# Edits to an antibody Fv against a DUF4926 domain-containing protein

The target was a DUF4926 domain-containing protein from Williamsia sp. Leaf354.

Target sequence (residues unprefixed): MRDRIAEHDTVRLTAGIEKLGIPAGSLAVVLAIYTSPREGYEVEVVDDTGETLFQGVVGRGDLEIVKRSSPNG

Starting Fv (heavy chain H:, light chain L:, each numbered sequentially): VH: DVKLVESGGGLVKLGGSLKLSCAASGFTFSDYVMSWVRQTPEKRLELVATIYKSGKPSYHPDTMKGRFTISRDNAKNTLYLQMSSLKSEDTALYYCARGGPLTAYGFAYWGQGTTLTVSS VL: DVVMTQTPLSLPVSLGDPASISCRSSQSLLDSDIVIFYHWYLQKPGQSPKLLIYKTSDRASGVPDKFSGSGSGTDFTLKISRVEAEDQGVYFCSQTDHVNTTFGGGTKLEIK

Modelled complex:
Amino acid sequence: MRDRIAEHDTVRLTAGIEKLGIPAGSLAVVLAIYTSPREGYEVEVVDDTGETLFQGVVGRGDLEIVKRSSPNG
Amino acid sequence: DVKLVESGGGLVKLGGSLKLSCAASGFTFSDYVMSWVRQTPEKRLELVATIYKSGKPSYHPDTMKGRFTISRDNAKNTLYLQMSSLKSEDTALYYCARGGPLTAYGFAYWGQGTTLTVSS
Amino acid sequence: DVVMTQTPLSLPVSLGDPASISCRSSQSLLDSDIVIFYHWYLQKPGQSPKLLIYKTSDRASGVPDKFSGSGSGTDFTLKISRVEAEDQGVYFCSQTDHVNTTFGGGTKLEIK
């Protein structure tokens, strides 16, 4: 079973987003989680200054958890 | 109340340029992704461009690539569309549209539109 | 590059009858992990489009429950349980993925 992603987790876009020039491995923060029409994760990728490079919904298979928003103590 | 008011449309010759503006009020403009959507004389709706909160463009359709530039001034609550190298197929009613703070919600708010006519 | 095909193009309906409008996406959801959201809009004559349904089946604020959306895969339907004169106009479907929004060609609904 895959580890569950939670809102505000830091994740990695494993393949990136070619059409938008977002490299593979880019870090993102989870803004929202959807179950319909299918499992989806709204994420935001920011640059070094905190400005949005990408905001959109990707599938679980595009993501790898890097840091949980609620760490185990 | 959310209000979006487009302006700057008019009659322009082939190959010309025009800049559209959209004045926004009734919401925190800088919190929202904004878009331009046009409606052709055949009544088809087409996304023209989308811009993130930061002012970085997020989408450029292939047909508008290099000819149209979306921008915003968050201090003035204004969205812009700079158009150049205009073609007859650019004749349309241009709407300013607000998405949600998240992308799943569609375009809940639209302005009244401003008309661009490209003539020979 | 996604095409949204709406049917019918014209929908004459008797007052009080139900109506159904179909929309088909050229993009298969089964081919990738792409998440796609489907929306419906009504444009009354002389007005801007108005959001009716988002995320396939959720009604937008102030939209009466006679409007319902459904669908799966590439096929999506808007239903109106009892058509009234104020429901006349052009209905558009749309899909949004993480890159683009594409609209259907529209369905003109008229009371016959």

All structures and binding effects here are computational predictions, not experimental measurements.

## 1. L:L29M and L:V35F

The first candidate carried L:L29M and L:V35F in CDR-L1, where L:L29 had grazed R38 and L:V35 had rested on V57 and V58. Predicted affinity was essentially unchanged, and the start remained the running best. L:M29 met P37, while L:F35 extended over R38, E39, G40 and G59 and formed a backbone hydrogen bond with V57. L:F37 lost P37, which may have offset these gains.

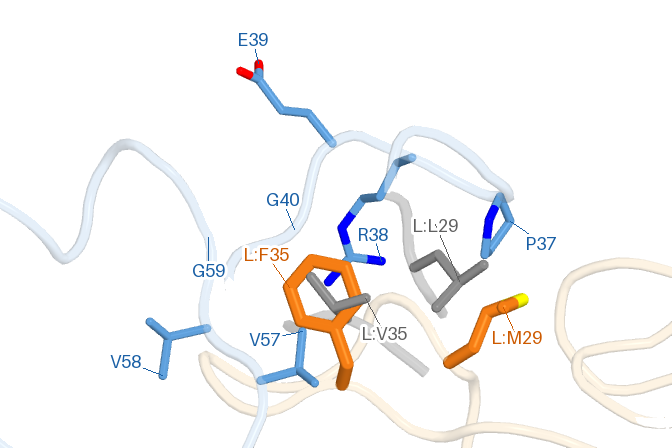
L:V35F and L:L29M near target P37–G40 and V57–G59, with old side chains gray, new ones orange and target residues blue. In every panel, a dashed line is a polar contact in that particular model; a bond that most other predictions lack is treated as absent in the text.

## 2. L:L29F and L:D33S

L:L29F enlarged the residue beside R38, and L:D33S removed a negative charge close to the target's D62. The pair was predicted to be tolerated, without benefit, and was not kept. L:F29 lay against R38, and L:S33 made a backbone hydrogen bond with G59. Repulsion from D62 was probably a minor cost.

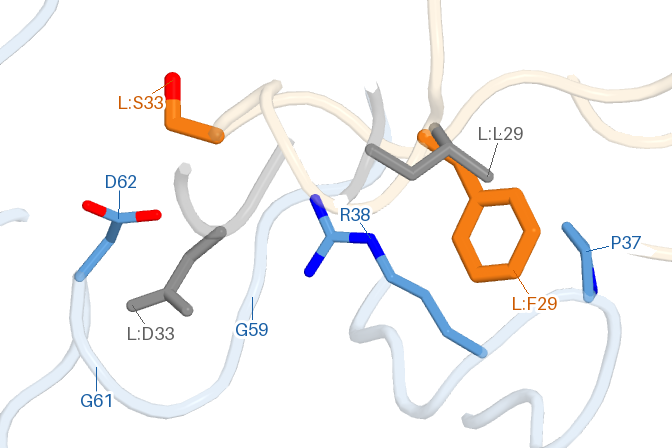
L:D33S and L:L29F with target P37, R38, G59 and D62.

## 3. L:D33W and L:V99Y

L:D33W replaced the same aspartate near D62, while L:V99Y altered a CDR-L3 residue with no stable contact. Computed binding stayed level, so neither edit was retained. L:W33 covered G16, I17, V58 and D62, L:Y99 hydrogen-bonded to Q55, and L:V35 gained P37. Added aromatic surface here was apparently not enough.

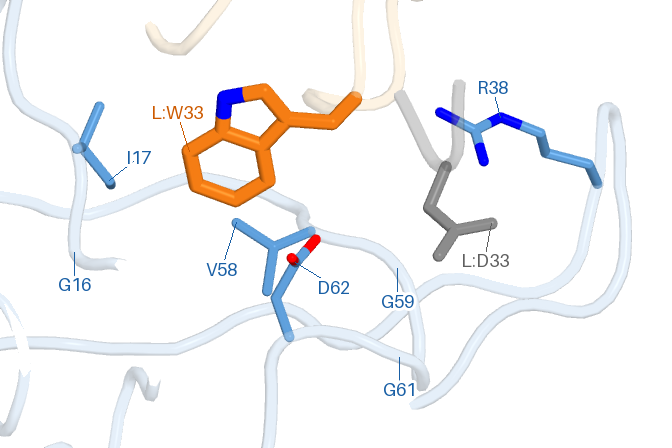
L:D33W with target G16, I17, V58 and D62.

## 4. H:K56Q and H:L102I

H:K56Q neutralized a CDR-H2 lysine that brushed T52 and L53. H:L102I reshaped a CDR-H3 leucine seated against L31, A32 and E42. The combination was predicted to be severely damaging and was discarded. No reliable binding geometry emerged. Isoleucine branches nearer the backbone and may have fitted poorly, but the lost charge could also have mattered.

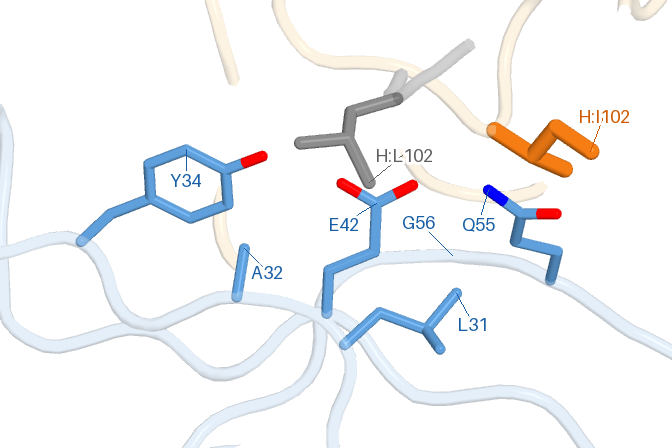
H:L102I, laid onto the earlier design's pose, with target L31, A32 and E42.

## 5. H:S54G and H:S58T

H:S54G removed a side chain that touched E51, and H:S58T changed a residue without a lasting contact. The edits were computed to be neutral and were not adopted. Neither new residue engaged the target, and H:P57 took over contact with T52 from H:Y52. The serine seemed dispensable at this stage.

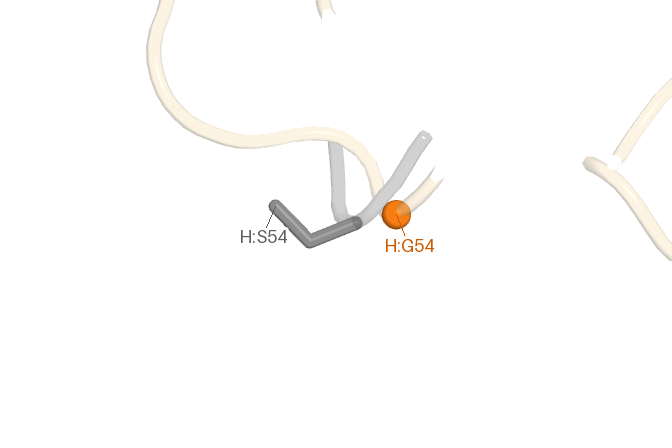
H:S54G, with the old binder laid onto the new pose and no target residue close enough to draw.

## 6. H:Y52V and H:K53L

H:Y52V shortened a tyrosine that lay along T52, L53, F54 and Q55 and hydrogen-bonded to the Q55 backbone. H:K53L replaced a lysine at the fringe of Q55. Predicted affinity hardly moved, and the running best stood. H:V52 only skimmed Q55, H:L53 held no contact, and H:P101 lost its backbone bond to Q55. The contacts did not explain why these losses cost so little.

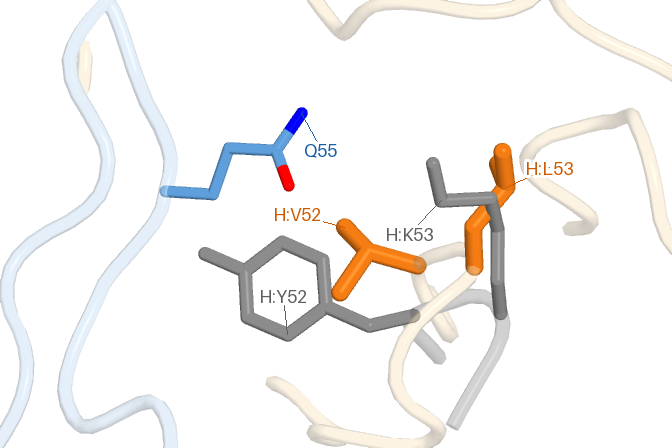
H:Y52V and H:K53L with target Q55, the old binder laid onto the new pose.

## 7. H:P57A and H:P101R

H:P57A replaced a CDR-H2 proline with no persistent contact, and H:P101R replaced a CDR-H3 proline whose backbone bonded to Q55. Predicted affinity rose sharply, making this candidate the running best.

H:A57 settled against L53, and H:R101 kept the backbone bond. Elsewhere, H:K53 formed a salt bridge with E44, H:K56 formed one with D47, and L:V99 reached L20. Removing the rigid prolines may have let the loops adjust, and added positive charge could suit this acidic surface. Neither edit was tested alone.

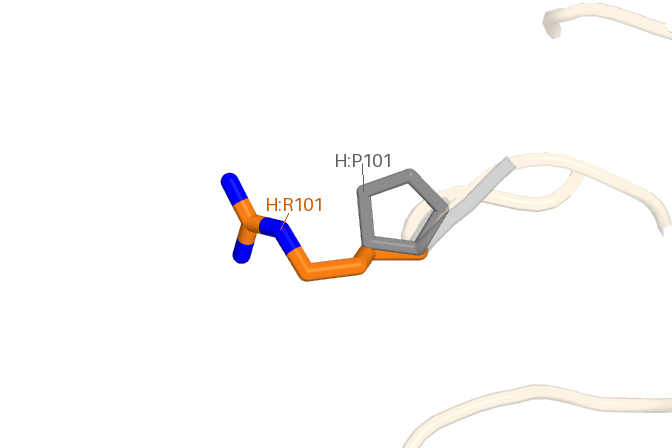
H:P101R, with no target residue near enough to be shown.

## 8. H:Y52L and H:L102P

H:Y52L changed the tyrosine now touching L20 and T52–Q55, and H:L102P changed the leucine against L31, A32 and E42. Together they were expected to hurt binding greatly and were rejected. The complex could not be modelled with confidence. Since valine had been tolerated at H:52, suspicion fell more on H:L102P, as proline restricts the backbone.

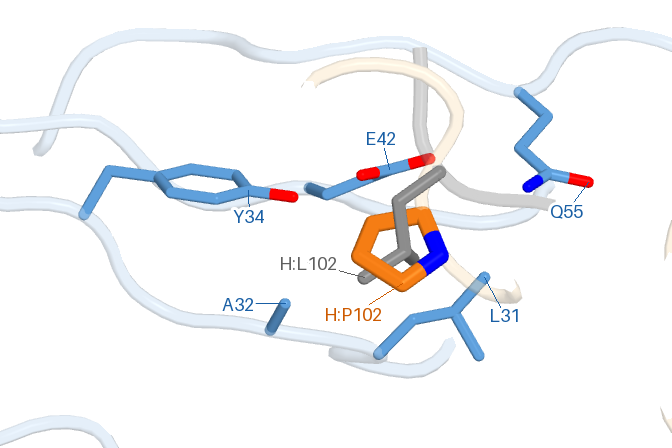
H:L102P with target L31, A32 and E42.

## 9. H:S54P and H:Y105M

H:S54P removed a serine that touched E51 and now hydrogen-bonded to the T52 backbone. H:Y105M replaced a CDR-H3 tyrosine in marginal contact with Y34. This candidate was computed to be highly unfavorable and was dropped.

H:P54 touched T52 without the bond, H:M105 made no stable contact, and H:Y52 lost Q55. A backbone bond to R38 shifted from L:S32 to L:D31. Proline cannot donate a hydrogen bond, a plausible cost, though H:Y105M may have contributed.

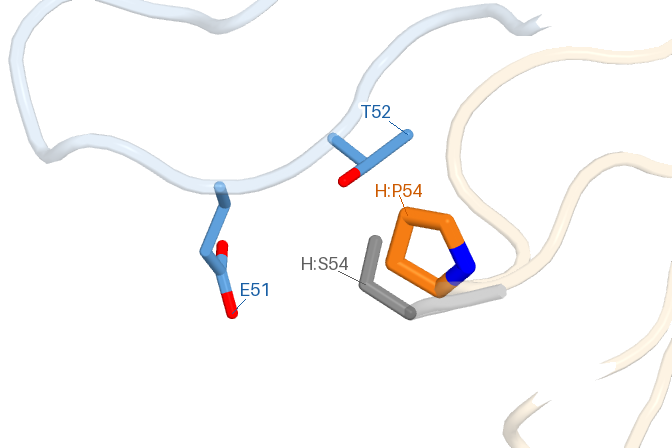
H:S54P with target E51 and T52.

## 10. H:Y52P and H:Y59K

H:Y52P altered the tyrosine spanning L20 and T52–Q55, and H:Y59K altered one lying against K19 and L20. Predicted affinity fell steeply, and both were set aside. H:P52 scarcely reached T52, although H:S54 gained contact there, and H:K59 retained only L20. Proline may have distorted CDR-H2, and the new lysine may have been repelled by K19.

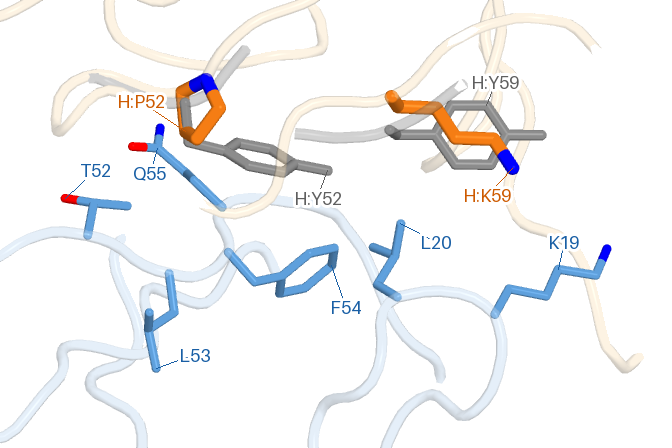
H:Y52P and H:Y59K with target K19, L20 and T52–Q55.

## 11. H:R101D and L:I36T

H:R101D reversed the charge of the residue whose backbone bonded to Q55, and L:I36T changed one that grazed P37. The pair was predicted to be damaging and was not kept. Both contacts persisted and L:H98 gained G56, but H:K53 lost its E44 salt bridge and H:T103 no longer nestled against E42. An aspartate probably suited this acidic neighborhood poorly.

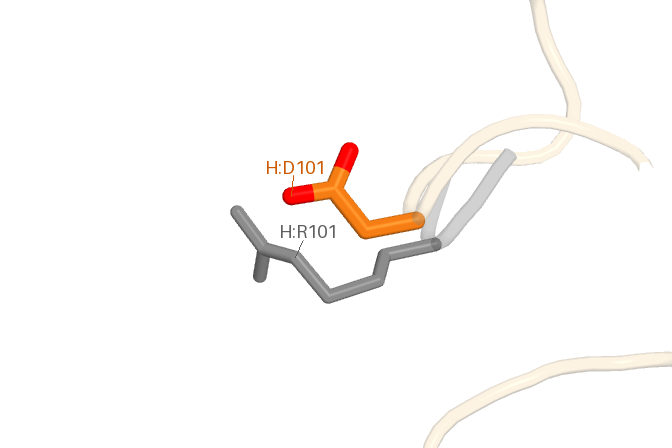
H:R101D, with no target residue within drawing range.

## 12. H:S54I and H:Y105F

H:S54I replaced the serine beside E51 that bonded to T52, and H:Y105F removed the hydroxyl from the tyrosine near Y34. Computed affinity declined, leaving the running best in place. H:I54 touched E51 but lacked the T52 bond, and H:F105 had no steady partner. H:Y52 also lost Q55, and H:A57 lost L53. Glycine's earlier tolerance suggested that H:54 needed to be small, but H:105 had again changed alongside it.

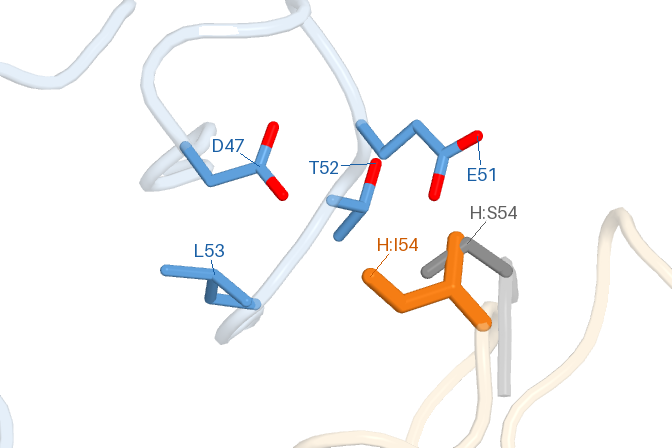
H:S54I with target D47, E51, T52 and L53.

## 13. H:T103S and H:A104M

H:T103S trimmed a threonine that touched E42 and Q55 and bonded to E42 through backbone and side chain. H:A104M enlarged the alanine facing Y34. A large loss of affinity was predicted, and the candidate was discarded.

H:S103 kept the hydrogen bonds but not the close packing. H:M104 still met Y34 and L:L29 gained a backbone bond to R38, while H:L102 lost L31. The missing methyl, crowding by methionine, or both may have unseated CDR-H3.

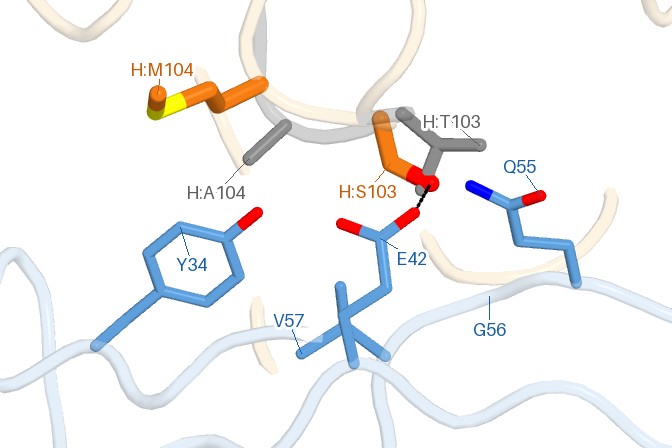
H:T103S and H:A104M with target Y34, E42 and Q55.

## 14. H:Y52R and L:D33I

H:Y52R replaced the tyrosine over L20 and T52–Q55, and L:D33I replaced the aspartate near D62. The edits were predicted to be tolerated, with no gain, and were not carried forward.

H:R52 touched only T52, H:K56 lost its D47 salt bridge, and H:S54 traded its earlier contacts for a hydrogen bond to E51. Meanwhile, L:I33 met I17 and D62, L:I34 reached F54, and L:V35 reached P37. Light-chain gains may have balanced heavy-chain losses.

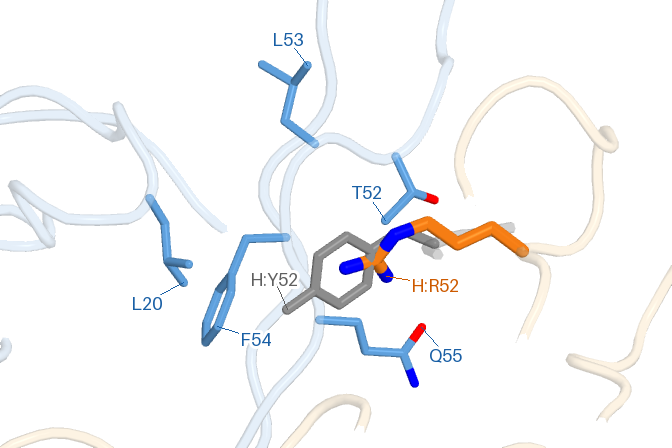
H:Y52R with target L20 and T52–Q55.

## 15. H:F107I and L:N100D

H:F107I in CDR-H3 and L:N100D in CDR-L3 changed residues with no stable hold on the target. The pair was predicted to be advantageous, and this candidate became the running best. Neither new residue engaged the target, so contacts did not explain the gain. An effect on loop support was possible.

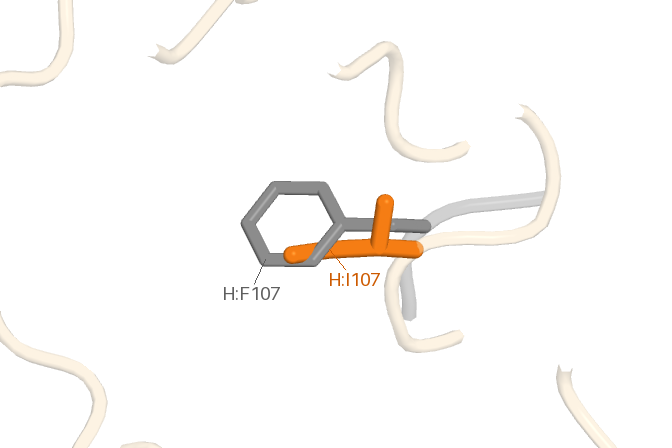
H:F107I, with no target residue close enough to appear.

## 16. H:R101N and H:Y105L

H:R101N neutralized the arginine whose backbone bonded to Q55, and H:Y105L replaced the tyrosine, which now rested on Y34. These edits were expected to hurt binding and were not retained. H:N101 preserved the bond and H:Y52 gained L53, but H:L105 lost Y34. Either the lost charge or the lost aromatic contact could have been responsible.

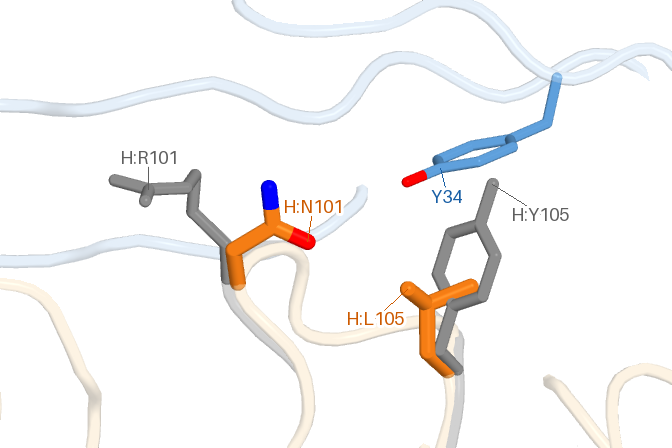
H:R101N and H:Y105L with target Y34.

## 17. H:G99Y and L:D97T

H:G99Y in CDR-H3 and L:D97T in CDR-L3 altered residues lacking any persistent target contact. The combination was computed to be favorable and became the running best.

Neither new residue bound the target directly in the model. H:S54 gained a backbone-to-backbone bond with T52 and H:K56 a salt bridge with E51, while H:Y52 lost T52 and Q55 and H:K56 lay less closely against D47. The benefit was probably indirect, through loop positioning or reduced negative charge.

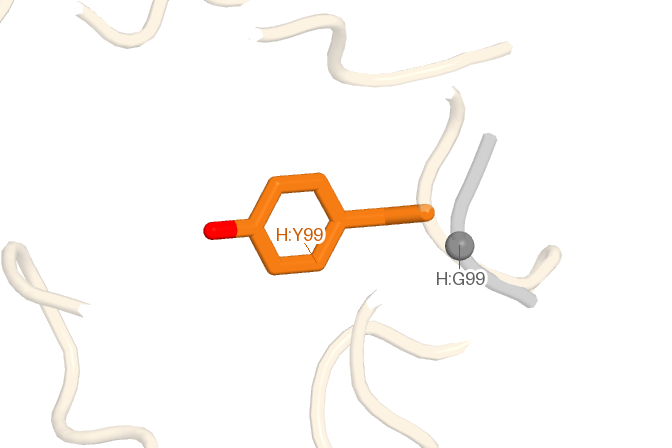
H:G99Y, with no target residue near enough to draw.

## Final design and target preferences

Candidate 17 was the overall best, with a confidently modelled interface and predicted binding far better than the start. It carried H:P57A, H:G99Y, H:P101R, H:F107I, L:D97T and L:N100D.

Final Fv sequence: VH: DVKLVESGGGLVKLGGSLKLSCAASGFTFSDYVMSWVRQTPEKRLELVATIYKSGKASYHPDTMKGRFTISRDNAKNTLYLQMSSLKSEDTALYYCARYGRLTAYGIAYWGQGTTLTVSS VL: DVVMTQTPLSLPVSLGDPASISCRSSQSLLDSDIVIFYHWYLQKPGQSPKLLIYKTSDRASGVPDKFSGSGSGTDFTLKISRVEAEDQGVYFCSQTTHVDTTFGGGTKLEIK

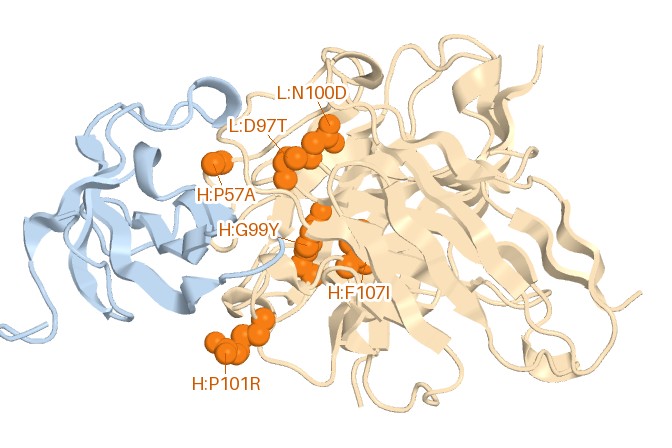
The final complex, with the target pale blue, the binder pale orange and side chains differing from the start as orange spheres.

Because edits came in pairs, individual preferences remained inferences. In CDR-H3, the predictions favored leucine at H:102 against A32 and E42, threonine at H:103 bonding to E42, and a small H:A104 against Y34. They also favored keeping H:R101, whose backbone bonded to Q55, and H:Y105.

In CDR-H2, the predictions favored lysines facing the acidic residues, H:K53 at E44 and H:K56 at D47 and E51, with a small H:S54 bonding to T52. H:Y52 covered L20, L53 and F54, although valine and arginine were tolerated there. The light chain supplied largely nonpolar contacts, with L:V35 and L:F37 around V57, L:H98 on I17 and F54, and L:V99 on L20. Larger residues at L:29, L:33, L:35 and L:99 brought no predicted gain.

The predictions argued against proline at H:52, H:54 or H:102, bulk at H:54 or H:104, aspartate at H:101, and lysine at H:59 beside K19. Overall, they favored preserving the fit of H:102–104 while adjusting the loop residues around it.